# Tuning a minibinder against an FHA domain-containing protein

Our target is an FHA domain-containing protein from Planctomycetota, or possibly one domain of it: MADALDLWLRVESDEFAISFPRRFRGLVRLFPADRLIALDQLLLRSGVFVGAARACPLRLESLQTLVPQFVLRVDSKLRWRLMGFGGKVQHNRYELADHAIVLEIGDTITCGPYCLRVVVPPDPQQLLQELVEKTLPDNPGESEFTDSETDFLLNVR

We start from this 93-residue minibinder: NEEKQNRVQFYIFEIIVKIVDYRKKTGNSADREELLKIVEKFLDKYGVSEEQREYIREVMEVYLDNPEAMEEFAEDIKEIRKKNKLEEEEEED

The predicted pose of the binder on its target:
Amino acid sequence: MADALDLWLRVESDEFAISFPRRFRGLVRLFPADRLIALDQLLLRSGVFVGAARACPLRLESLQTLVPQFVLRVDSKLRWRLMGFGGKVQHNRYELADHAIVLEIGDTITCGPYCLRVVVPPDPQQLLQELVEKTLPDNPGESEFTDSETDFLLNVR
Amino acid sequence: NEEKQNRVQFYIFEIIVKIVDYRKKTGNSADREELLKIVEKFLDKYGVSEEQREYIREVMEVYLDNPEAMEEFAEDIKEIRKKNKLEEEEEED
Repeated sequence: MADALDLWLRVESDEFAISFPRRFRGLVRLFPADRLIALDQLLLRSGVFVGAARACPLRLESLQTLVPQFVLRVDSKLRWRLMGFGGKVQHNRYELADHAIVLEIGDTITCGPYCLRVVVPPDPQQLLQELVEKTLPDNPGESEFTDSETDFLLNVR
Repeated sequence: NEEKQNRVQFYIFEIIVKIVDYRKKTGNSADREELLKIVEKFLDKYGVSEEQREYIREVMEVYLDNPEAMEEFAEDIKEIRKKNKLEEEEEED
């Protein structure tokens, strides 16, 4: 129930140069094999700036400008909100207007070469199974987990 | 529509720079209401439409919730402006 407001995004674009500053470890989680991003609801309450700038909690590194492009948040009515800053960001293929959008499962966000879809949180057992398959010994030593994958594995319940 | 969106971005970036500069001059002592007054004064000065004001206020609340990030973004904006001004002067000569 506490995780119900976490925002899960699937990267549907070919472009996947995505990162986050270390101070947001555990609050921004990346699962590259599954092409998933999880944004913690505590971070969303203050806002997740998205763009190429180093201060963005979710960095889309292949964007042409360093200024933040949009923000994702949870509002006081516990809804996911998308807000643009006058840049070229699309919600469901329409350019953002001068108002915030309420995001729903299945919605897409397009910004430059990136396309992110709001998805239902993955089944933890399925995610665990996929991470276990990543560690199978075709190439021992290649299967280092990202920080997010390590945190997930340590907190499997 | 593009030109209207670019004006909103200009307003937001100008306000961010002003707020960050004001915070530096006051040793980060300005409270949130004082900073929001800077937002309103700017919007009044530029005659921003009521439609755009509501949106800009909402955006600025998010920036004010993230002051360290706002400070870093202000530096990025200033660097972009400095680069653009230097390029402009070279073209005019």

Let's look at the site. The target's strands present hydrophobic F49 and M83 alongside positively charged R73 and R81, and its loops add A55, V67, F85 and D98. The binder meets this surface mainly with helices 1, 3 and 4.

Everything here is computed rather than measured: the structures are predictions, and each change in binding reflects how a model rates that variant's interface. Each round makes one substitution in the current lead, the best binder so far.

## 1. F13→R

We begin in helix 1 with F13→R, replacing a ring that rests against target V67. The substitution is predicted to be neutral, so we keep the starting design. Arginine only grazes V67, while contacts elsewhere come and go, perhaps balancing out.

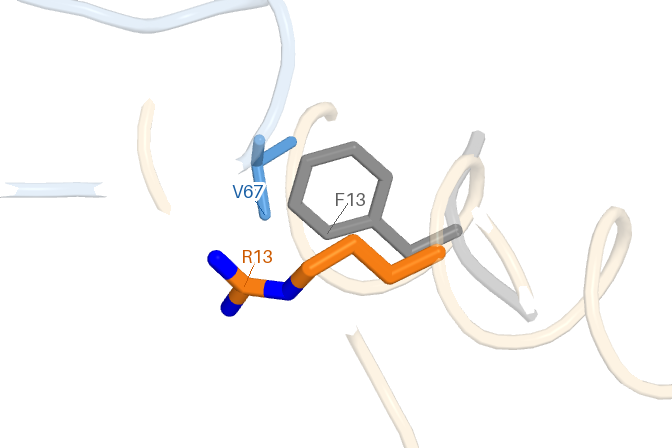
F13→R beside target V67, with the old side chain gray, the new one orange and the target's residues blue. Throughout, dashed lines are the polar contacts of just the one model drawn; the discussion ignores those that don't recur across predictions.

## 2. V62→F

Binder V62, in helix 3, nestles among target F49, R73 and M83. V62→F is predicted to weaken binding severely. The model can no longer place the binder with confidence, probably because the ring is too large for the space valine fills.

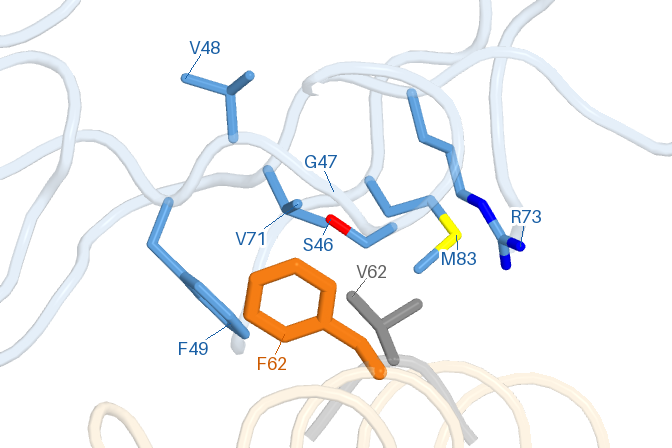
V62→F laid onto the earlier design's pose, with target residues including F49, V71, R73 and M83.

## 3. V59→I

One turn back, V59→I adds a carbon to a side chain touching target F85. The predicted effect is negative. Isoleucine reaches both M83 and F85 on the target, but an added contact need not mean a better fit, and the bulk may crowd this patch.

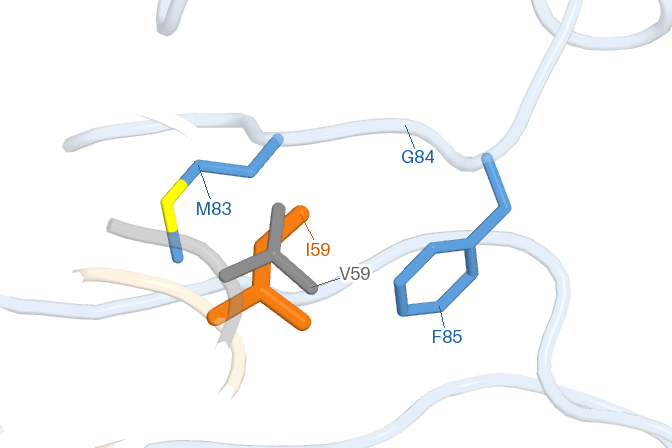
V59→I with target M83, G84 and F85.

## 4. E51→K

Now E51→K reverses a charge in helix 3, where the glutamate has no lasting contact with the target. This is expected to enhance affinity, and the variant becomes the current lead.

Lysine just brushes target D98, so the likely benefit is attraction in place of repulsion. Helix 1 contacts shift too: binder N6 takes over from Q5 against target G86, and binder Q9 settles against target F85.

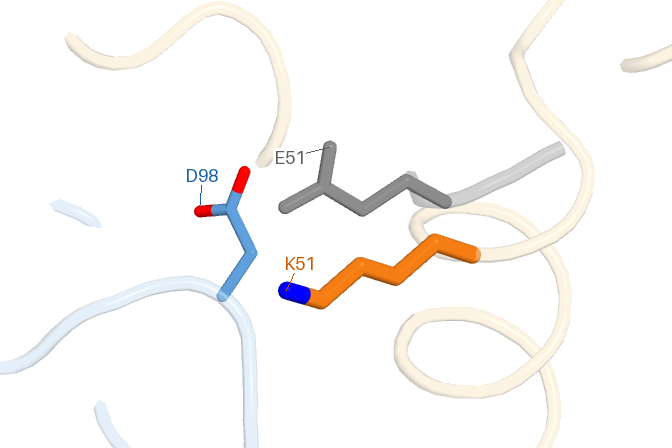
E51→K near target D98.

## 5. D76→N

In helix 4, D76→N removes the charge from a residue that skims target A53 and L66. Predicted binding is essentially unchanged, and the current lead stands. Asparagine lies against target L66 and hydrogen-bonds to its backbone, while binder E72 gains backbone bonds to target R54 and A55. These bonds may only repay the cost of displacing water.

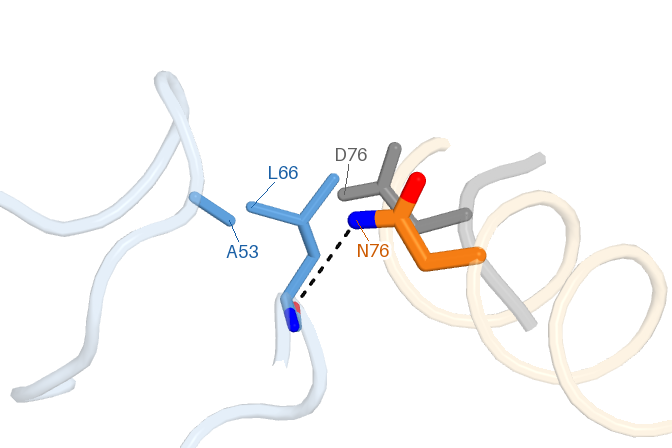
D76→N with target A53 and L66.

## 6. Q9→R

Binder Q9, in helix 1, touches target F85 and G86 and hydrogen-bonds to the F85 backbone. Q9→R is expected to reduce affinity. Arginine bonds to the target's G86 backbone instead and gives up the packing, which suggests that the longer side chain fits this loop less closely.

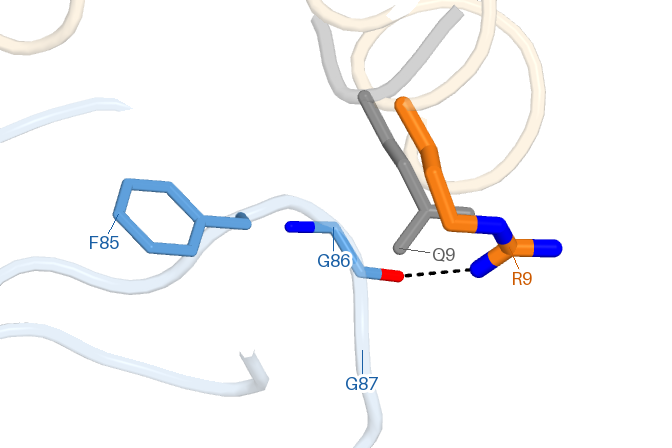
Q9→R beside target F85, G86 and G87.

## 7. E58→A

Back in helix 3, E58 forms a salt bridge with target R81 and leans on target M83. We try E58→A, and the predicted effect is strongly negative. No reliable bound arrangement emerges. Alanine has neither glutamate's charge nor its reach, and both losses may matter.

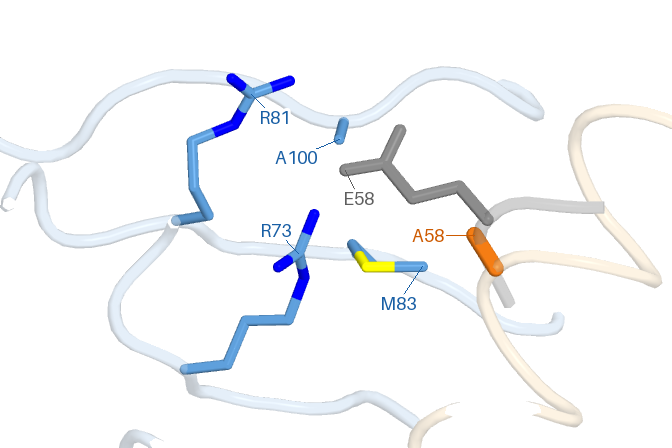
E58→A with target R73, R81, M83 and A100.

## 8. E88→R

E88→R reverses a charge late in helix 4, where the glutamate makes no consistent target contact. It is expected neither to help nor to hurt, and we leave it behind. Arginine finds no partner either, presumably because the target is too far away.

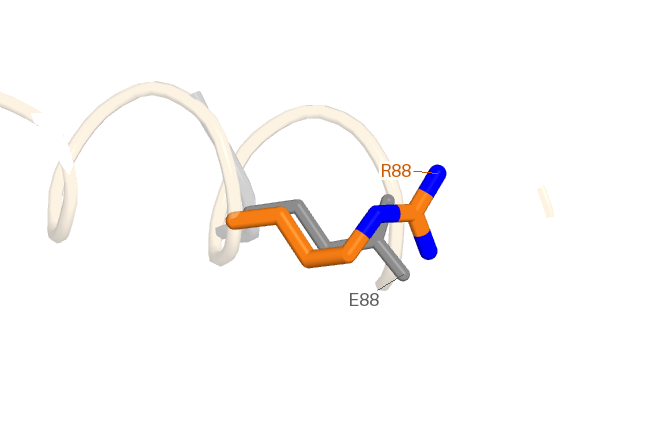
E88→R, with no target residue close enough to draw.

## 9. Q9→H

We return to binder Q9 and its hold on target F85 and G86, this time with Q9→H. The substitution is predicted to be highly deleterious. Histidine still touches G86 but loses both the packing and the hydrogen bond with F85. Arginine loses these too, so glutamine's advantage may lie in how it meets that target residue.

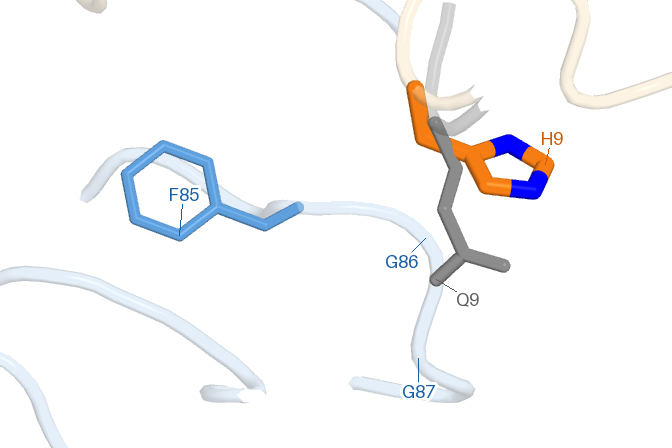
Q9→H beside target F85, G86 and G87.

## 10. V8→A

Next door, V8→A trims a side chain that only glances off target D98. This is expected to hurt badly. Alanine keeps that faint touch, so the direct contact doesn't explain the result. Elsewhere, helix 1 contacts reshuffle and binder Y55 loses target M83, hinting that valine helps position the binder's helices.

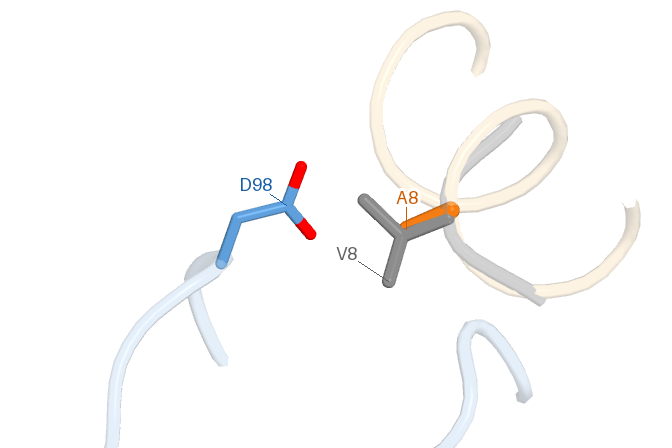
V8→A near target D98.

## 11. Q52→N

Binder Q52, in helix 3, hydrogen-bonds to target D98. Q52→N keeps the amide on a side chain one carbon shorter. Binding is predicted to weaken sharply. Asparagine makes no stable target contact, probably falling short of D98, and binder Y55 again loses target M83.

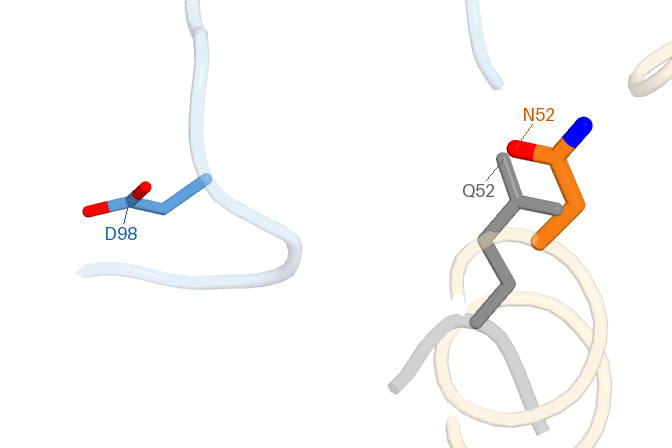
Q52→N with target D98.

## 12. E72→D

In helix 4, E72→D shortens an acidic residue lying against target A55. Here the predicted effect is large and negative. Aspartate still touches A55, and binder Q5 replaces N6 against target G86, so the contacts offer no clear explanation.

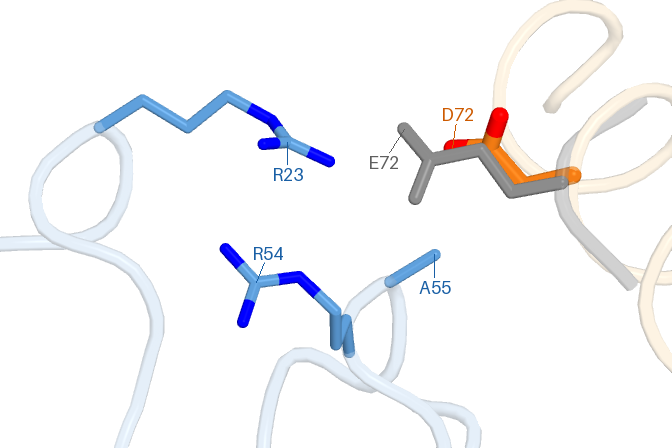
E72→D with target R23, R54 and A55.

## 13. N66→L

In the loop after helix 3, binder N66 hydrogen-bonds to the backbone of target S46 and rests on target F49. N66→L is expected to reduce affinity greatly. The binder's placement becomes uncertain. Leucine's side chain is similar in size but cannot hydrogen-bond, suggesting that the amide anchors this loop.

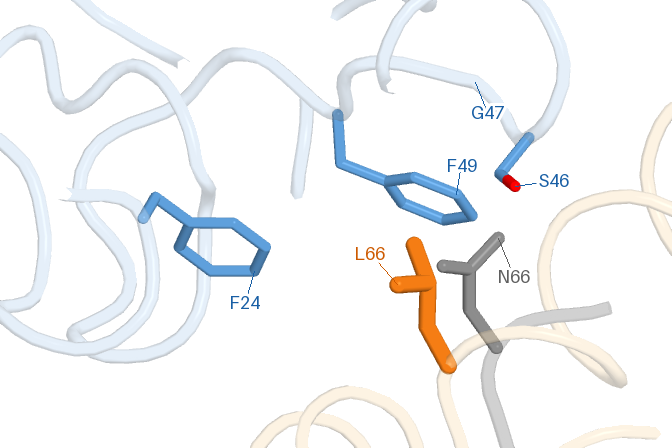
N66→L with target F24, S46, G47 and F49.

## 14. I80→D

I80→D puts a charge in helix 4, where isoleucine makes only light contact with target T65 and V67. It is predicted to strengthen binding and joins E51→K in the current lead.

Aspartate hydrogen-bonds to target T65 and sits against V67, while binder F13 gains contact with target F85. The likely reason is that threonine's hydroxyl now has a polar partner.

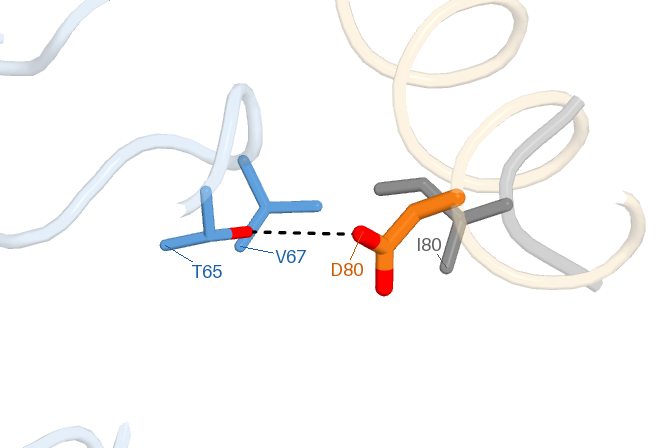
I80→D with target T65 and V67.

## 15. Y63→F

Binder Y63, in helix 3, lies against target F49 and F85, and Y63→F removes just its hydroxyl. This is predicted to be beneficial, so we carry it forward. The ring keeps both partners, so the contacts don't reveal why. Perhaps phenylalanine avoids the cost of burying a polar group in a hydrophobic patch.

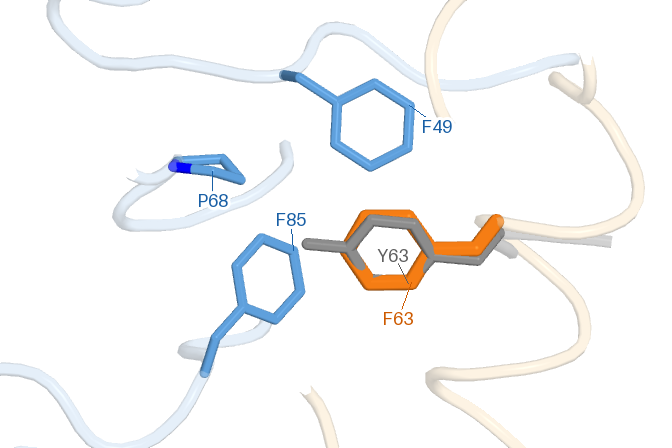
Y63→F with target F49, P68 and F85.

## What this target wants

The best design combines E51→K, I80→D and Y63→F, which together are predicted to strengthen binding greatly over the start: NEEKQNRVQFYIFEIIVKIVDYRKKTGNSADREELLKIVEKFLDKYGVSEKQREYIREVMEVFLDNPEAMEEFAEDIKEDRKKNKLEEEEEED

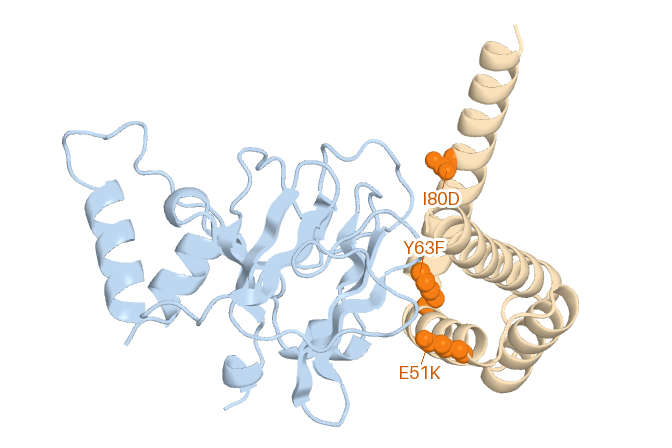
The final complex, with the target pale blue, the binder pale orange and the substituted side chains K51, F63 and D80 as orange spheres.

So what should you take away? The predictions favor a closely fitted hydrophobic center. Binder V59 and V62 do better than the larger residues tried, and F63 suits the target's F49 and F85. Binder I12, Y55 and F73 extend that surface, though no round tests them.

Around this center, the predictions favor polar side chains with the reach to meet a partner. Binder Q9 meets target F85 and G86, binder Q52 meets target D98, and binder E58 meets target R81. Binder N66 bonds to the backbone of target S46, and binder D80 to target T65. Near the target's D98, lysine is preferred to glutamate at binder position 51.

Finally, the predictions argue against adding bulk at binder positions 59 and 62, shortening its V8, Q52 or E72, swapping its Q9 for arginine or histidine, and stripping the polar groups from its E58 or N66. Against this target, even one carbon can make a large predicted difference.